Side-chain recognition between a helical minibinder and RuvC

The starting design is a 63-residue minibinder that lays two helices against RuvC, the crossover junction endodeoxyribonuclease from Deferribacterales. All structures and binding changes described here are computational predictions, not experimental observations.

Target sequence: MGVDPGLNCTGIGIVQVWPGKVEYVAHEVVRTDSKDPLPVRLGVICGGIRSALAEYKPSCSAVEDVFYSVNVKSAMLLGQTRGAIIATLLAGDIEVREFTALQIKKAVVGYGKADKQQVKKMVEVLLGRKMGNVPLDVTDALACGICLGFNLTGRLAF

Starting binder sequence: QKSSAEERREEIERLNEWFAVMFQWIGEELEKERGNGEAYRELLQDLANVERRLRAFLRAALA

The predicted pose of the binder on its target:
């Protein structure tokens, strides 16, 4: 399971990776209301994570490590969101790995400065599936899960 | 419905497309970063890594 943390919109991507095969399983979008207080918004996100764990029972999880340089308040809120997600995953007794956007992009696209549309295209190619008008948070979460699968199976070099 | 050999061929075709697109995009980025020594060198390292991954893929496909 790959997770793309976002206080407004958190993406969850479920994939299965074997030697020589990458398979789409599911995706979820967890949205929160900006008018709600932070604890309520985090509760919604963590509820979505728990629901996905119960339904799909993934063997491992990955959370994107985030780099923000624009706004200190936004960076702190995202850090709180990531912390809540990681704690929820660990309470669900699942291994958590972290990957930077650079690592995910290098694994899925081949180089670190890829844009989100390139990530989406390569996720679609690898999964043999068009994602349509899903939020880019979903394709980012699927990319995170694919990166995890490549690391777990040793198929980074395929 | 699909045989094991049929599934393997389809997966090989998707992975071939994936590598083809990777080489195309890295080539485009190398062209953009010509004259930017640090960024250009990083892209050459990315290209070398993609070549290593392709070689591993081909080795597994031929096994």
């Amino acid at each position: 399971m790959g997770v793309d943390p976002g206080l407004n919109c958190t993406g969850i991507g479920i994939v299965q990776v074997w030697p020589g095969k990458v398979e789409y399983v599911a995706h979820e979008v967890v949205r929160t209301d900006s008018k709600d207080p932070l604890p309520v918004r985090l509760g919604v996100i963590c509820g979505g994570i728990r629901s996905a764990l119960a339904e799909y029972k993934p063997s491992c999880s990955a959370v994107e490590d985030v780099f923000y340089s624009v706004n200190v308040k936004s960076a702190m809120l995202l850090g709180q969101t990531r912390g809540a997600i990681i704690a929820t995953l660990l309470a669900g007794d699942i291994e958590v790995r972290e990957f930077t956007a650079l690592q995910i992009k290098k694994a899925v696209v081949g180089y670190g400065k890829a844009d989100k549309q390139q990530v989406k295209k390569m996720v679609e190619v690898l999964l043999g599936r068009k994602m349509g008008n899903v939020p880019l948070d979903v394709t980012d979460a699927l990319a995170c899960g694919i990166c995890l699968g490549f690391n777990l199976t040793g198929r980074l070099a395929f | 419905q699909k045989s094991s050999a049929e599934e393997r061929r389809e997966e090989i075709e998707r992975l071939n497309e994936w590598f083809a697109v990777m080489f195309q995009w890295i080539g485009e980025e190398l062209e953009k970063e010509r004259g930017n020594g640090e960024a250009y060198r990083e892209l050459l390292q990315d290209l070398a890594n993609v070549e290593r991954r392709l070689r591993a893929f081909l080795r597994a496909a031929l096994a």

The binder's first helix sets W18, V21, M22 and W25 against a largely hydrophobic target surface that includes V108, V109, M122 and L126. From the second helix, D46 forms a salt bridge with target K106, and R53 hydrogen bonds to the target backbone. Each design below is made from the best sequence so far, called the parent sequence.

Predicted binding drops with R52P+R53K. In the parent sequence, R53 hydrogen bonds to the backbone of target K106, A107 and L156, whereas lysine only rests against target L156 and F158. Proline removes a marginal contact with target A157 and may also distort the second helix, so either substitution could be responsible.

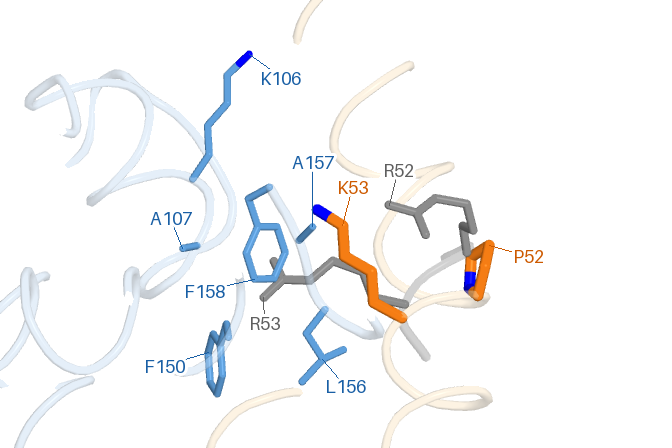
R52P+R53K near target K106, A107, L156 and F158, with old side chains in gray, new ones in orange and target residues in blue. The close-ups each come from a single predicted structure, whose polar contacts are dashed; the text counts only contacts that most of the models share.

The complex bearing W25K+R53L is predicted to be far looser than that of the parent sequence. No reliable pose emerges, so the explanation rests on what is removed. Binder W25 covers target V109, Q118, K121 and M122, where lysine would bring a positive charge close to K121, and a leucine side chain cannot donate the hydrogen bonds of R53.

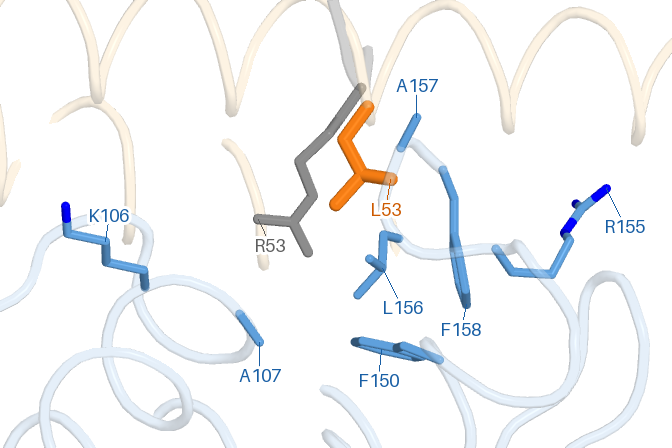
R53L, laid onto the parent pose, near target K106, A107 and L156.

Against the parent sequence, R53Y is computed to bind far more weakly. Its placement is uncertain, but as a lone substitution it shows that this position matters. A stiff ring with one hydroxyl probably cannot replace a flexible guanidinium-tipped chain that reaches several backbone carbonyls.

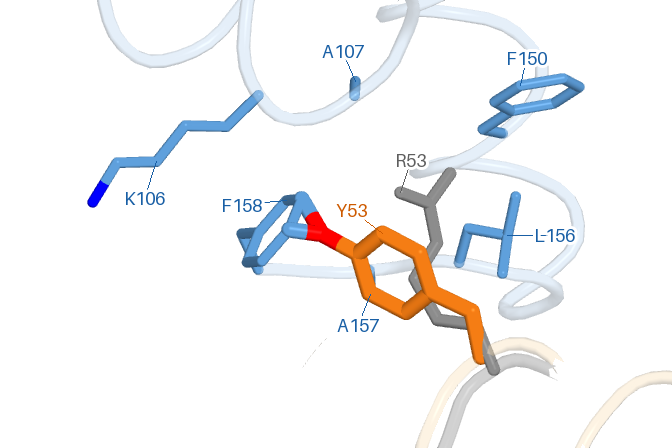
R53Y beside target K106, A107, L156 and A157.

With E11D+F57Q, modelled binding goes down. The shorter aspartate still touches target K21 but loses the salt bridge, while binder position 57 exchanges a glancing contact with target F158 for equally faint ones with G20, F150 and R155. Binder V50 gains contact with target G110, and R53 loses its hydrogen bond to target L156. The cost cannot be assigned to one substitution.

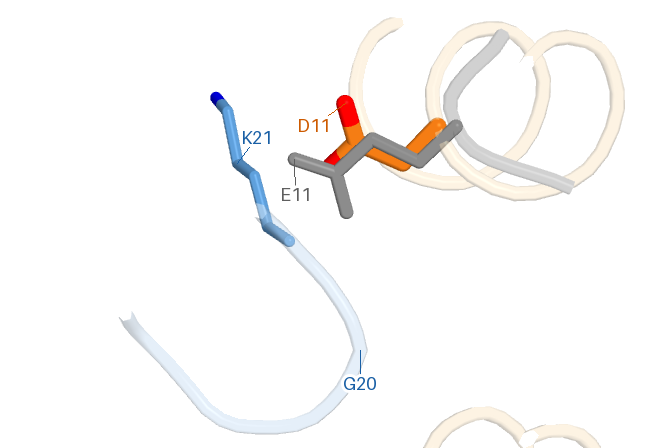
E11D beside target G20 and K21.

Predicted affinity for I26V+R53Y is severely compromised. The model finds no dependable arrangement for the complex. Valine shortens a side chain that lies against target G110 and Y111, but R53Y alone already produces a large loss, so little can be learned about the valine.

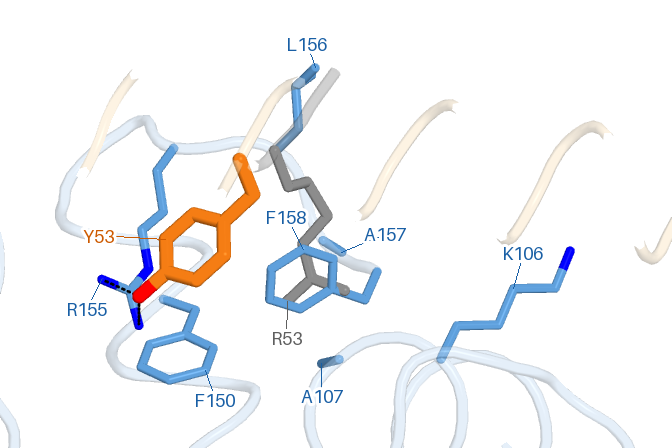
R53Y, from the I26V+R53Y design, near target K106, A107, R155 and L156.

Given M22F, expected binding stays about level, and the substitution is not kept. Methionine touches target V109, G110 and M122, while the phenyl ring lies on G110 and Y111. Its neighbors adjust: binder W18 gains target V109 and G110 but leaves F150, and E17 pairs with target K121. Binder I26 loses target G110, and R53 loses its hydrogen bond to target A107. Gains and losses appear to cancel.

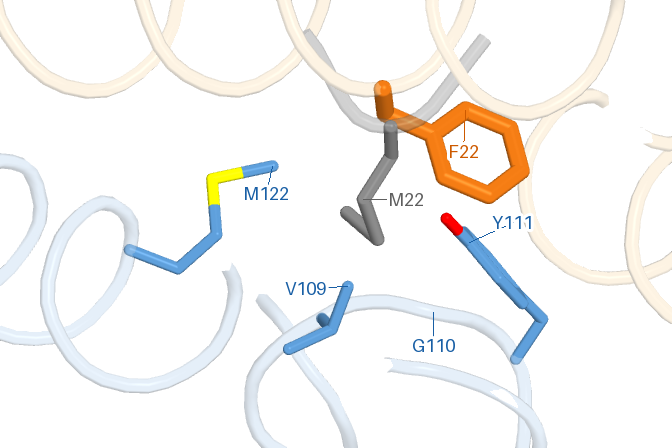
M22F among target V109, G110, Y111 and M122.

The binder bearing L15I+M22I is predicted to form a much looser complex. It cannot be placed with confidence. In the parent sequence, L15 only grazes target G20 and L126, while M22 lies in the middle of the interface. Isoleucine branches close to the backbone and may fit over target G110 less easily than methionine or phenylalanine, though the change at position 15 could also contribute.

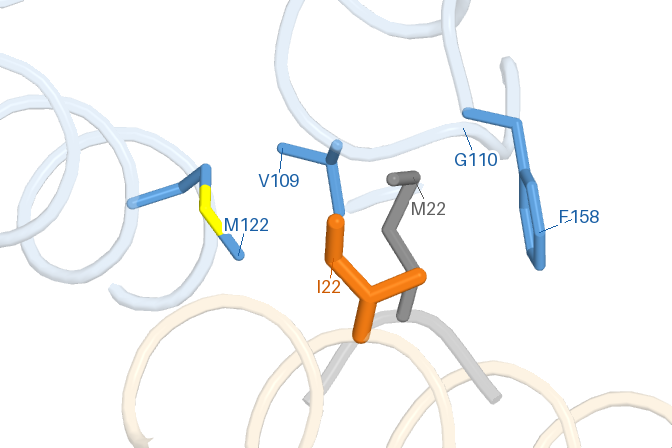
M22I near target V109, G110 and M122.

Compared with the parent sequence, D46E+R53K is far weaker in the model. Both charges are preserved, yet no trustworthy pose results. Glutamate lengthens the side chain that meets target K106 and Y111, and lysine lacks the spread of hydrogen bond donors found in arginine. This part of the target seems to require reach and geometry as well as charge.

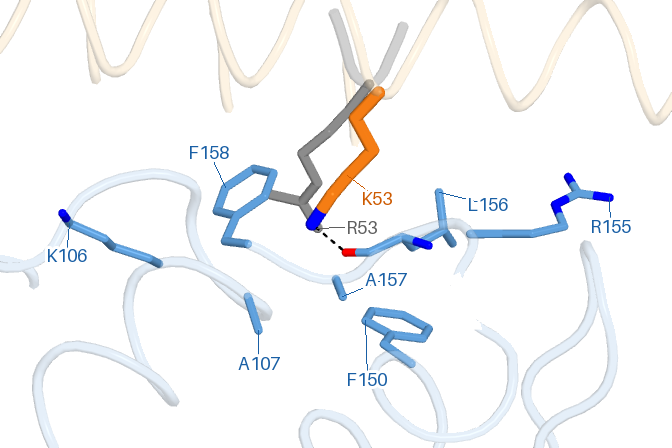
R53K near target K106, A107 and L156.

With W18Q+L54F, computed binding goes down. The new contacts cannot be read reliably. Binder W18 ordinarily hydrogen bonds to the backbone of target V108 and nestles among V108, M122, L126, F150 and F158. Glutamine can donate a hydrogen bond but offers much less nonpolar surface, making it a likelier cause than the change at L54, which only brushes target F158.

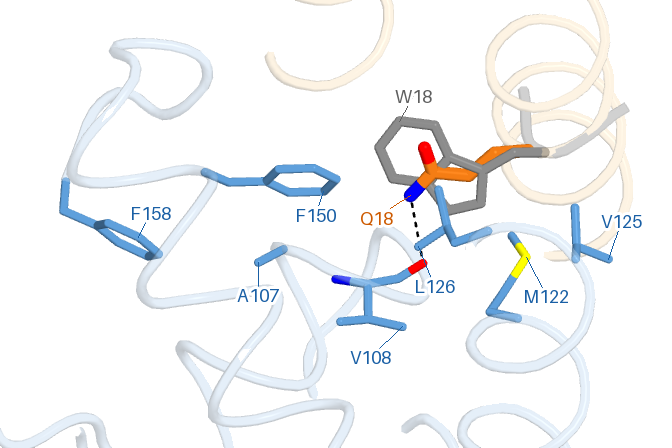
W18Q among target V108, M122, L126, F150 and F158.

Predicted affinity for L54Y+L62A is improved, and this design becomes the parent sequence. Neither new residue holds a steady contact with the target. Binder V50 now meets target G110, while R53 shifts from target L156 to F158. Similar changes at V50 and R53 accompany the loss with E11D+F57Q, so the contacts do not explain the gain.

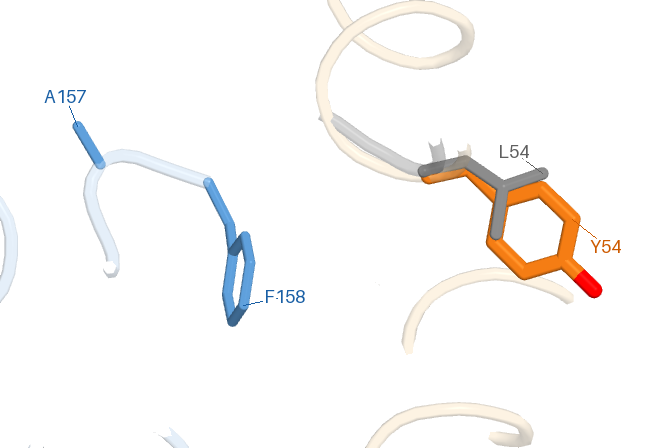
L54Y near target A157 and F158.

Modelled binding drops sharply with W18I. No convincing pose is found. Isoleucine is hydrophobic, but it is smaller than tryptophan and its side chain cannot hydrogen bond to target V108. This single substitution suggests that the site needs the breadth of the indole ring, its NH group, or both.

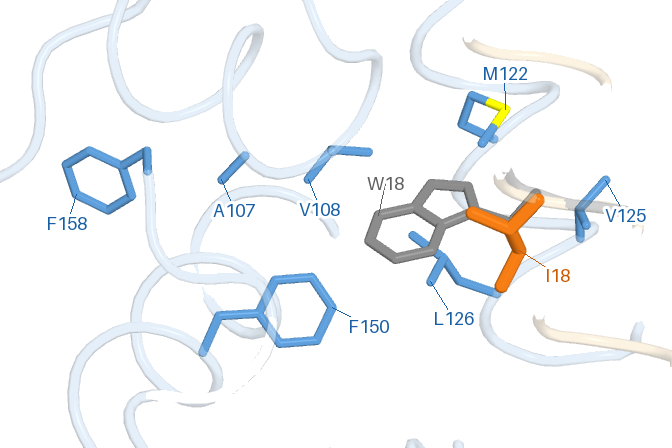
W18I among target V108, M122, L126 and F150.

The complex with M22I+R53I is expected to be far looser than with the parent sequence. Its geometry is unresolved. Binder position 22 again takes a branched residue where methionine meets target V109, G110 and M122, and position 53 gives up the group that bonds to the backbone of target K106, A107 and F158. Either change could be costly.

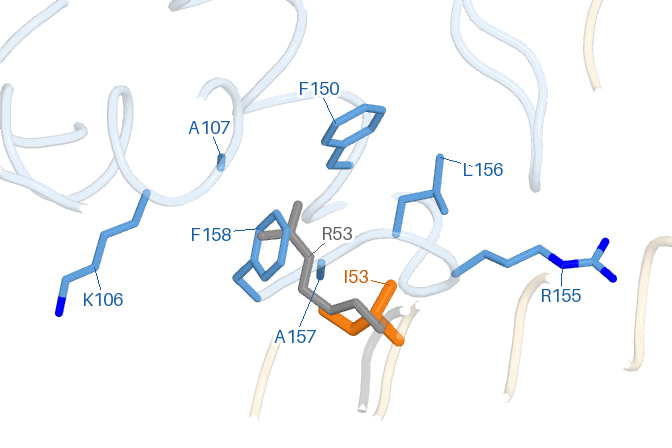
R53I near target K106, A107 and F158.

Relative to the parent sequence, S4P+A63Q is predicted to bind more strongly, and both substitutions are carried forward. These positions lie at opposite ends of the binder chain and make no lasting target contact before or after. Proline is often well suited to the start of a helix, but the interface itself offers no explanation.

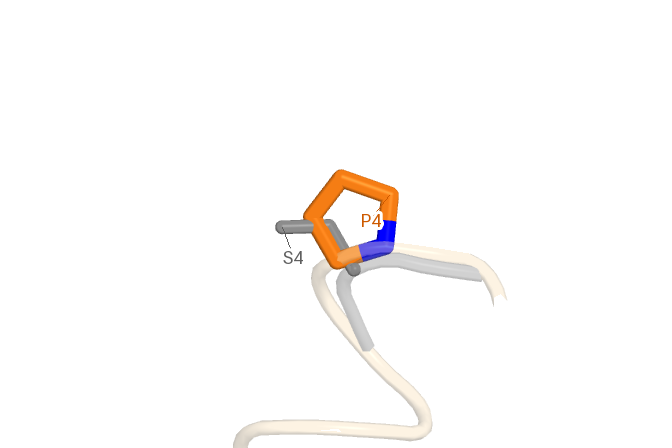
S4P on the binder, with no target residue close enough to be drawn.

With W18A+A56V, predicted binding goes down. Alanine retains only the contact with target L126, giving up the hydrogen bond to V108 and the packing against V108, M122 and F150. Binder M22 also loses target G110. The new valine reaches target R155 and L156, and binder R14, R52 and A60 gain peripheral contacts, but these apparently cannot make up for the missing indole.

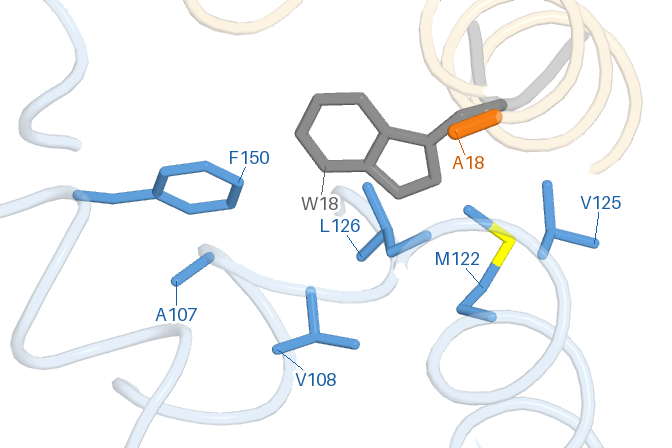
W18A among target V108, M122, L126 and F150.

Computed affinity for E7Q+Y54F is compromised. Binder E7 lightly touches target K21, whereas glutamine makes no steady contact, and neither aromatic residue at position 54 engages the target consistently. The loss of a weak charge attraction or of the tyrosine hydroxyl might matter, but the contacts leave the cause open.

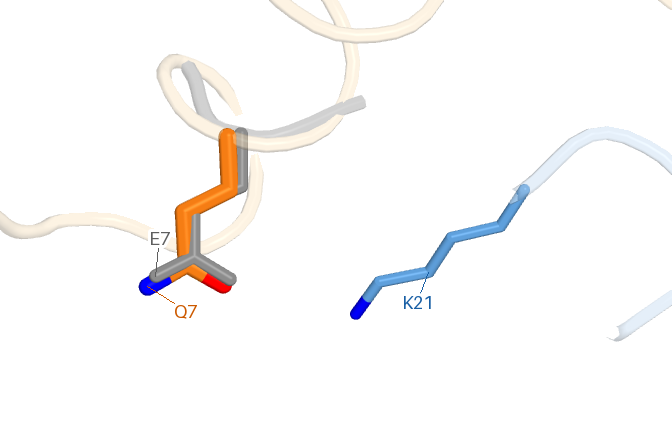
E7Q beside target K21.

Given E11L, predicted binding rises, and the leucine joins the parent sequence. The glutamate it replaces touches target K21 but by this stage forms no salt bridge. Leucine contacts target G20, K21, V22 and F158. Binder R8 and I12 also close on F158, and R14 hydrogen bonds to the backbone of target V22. A nonpolar side chain probably helps gather this edge of the interface into a hydrophobic cluster.

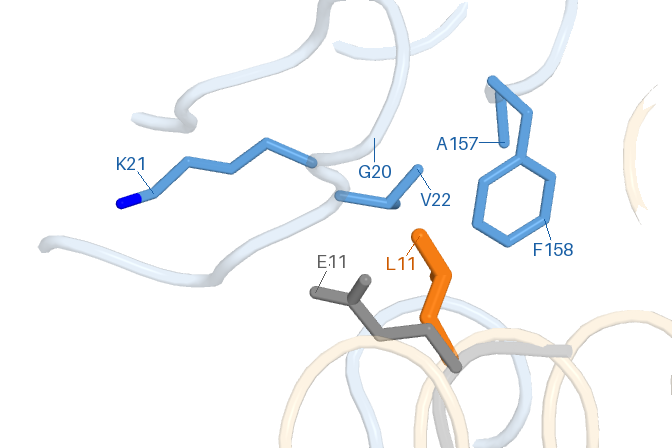
E11L among target G20, K21, V22 and F158.

The binder bearing R8V+I26S is predicted to form a far looser complex. The model cannot settle on a pose. Valine shortens the side chain lying against target F158, and serine removes nonpolar bulk from beside target G110 and Y111. Both are also relatively poor helix formers, and their effects cannot be separated.

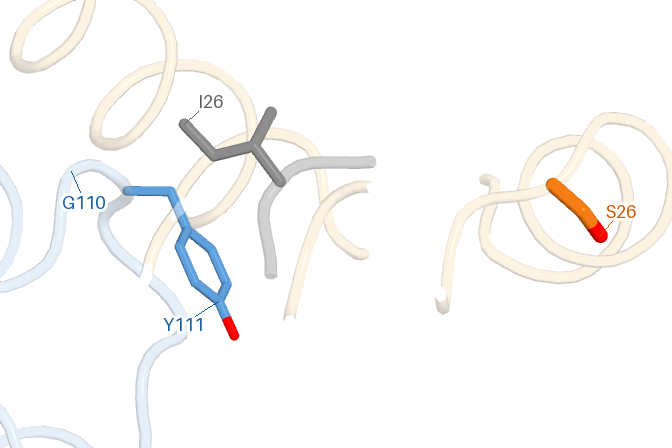
I26S, laid onto the parent pose, beside target G110 and Y111.

The best design overall carries S4P+E11L+L54Y+L62A+A63Q. It is predicted to bind far better than the starting design, with a confidently modelled interface.

Final binder sequence: QKSPAEERRELIERLNEWFAVMFQWIGEELEKERGNGEAYRELLQDLANVERRYRAFLRAAAQ

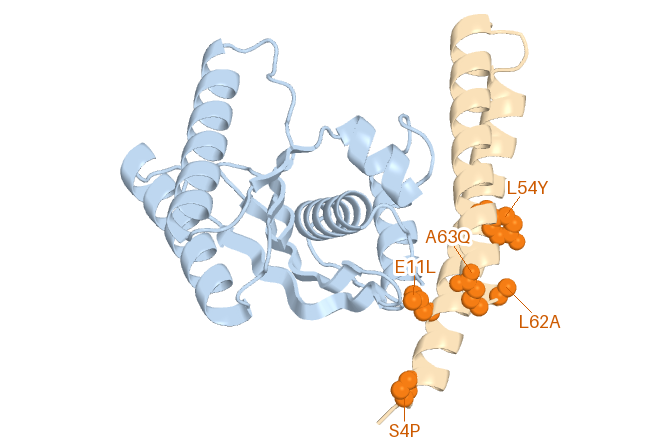
The whole final complex, with the target in pale blue, the binder in pale orange and side chains that differ from the start as orange spheres.

The predictions favor a binder anchored by tryptophan at position 18, which combines broad packing with a hydrogen bond to target V108, and arginine at 53, which bonds to the backbone of target K106 and A107. Position 22 accepts methionine or phenylalanine, and position 11 does better with leucine than glutamate beside target K21, V22 and F158. On the less direct evidence of paired substitutions, the predictions also favor keeping binder W25 against target M122, I26 against target Y111 and D46 opposite target K106, along with P4, Y54, A62 and Q63, which make no steady target contact. They argue against shrinking W18, exchanging R53 even for lysine and, more tentatively, placing isoleucine at 22 or a small polar residue at 26.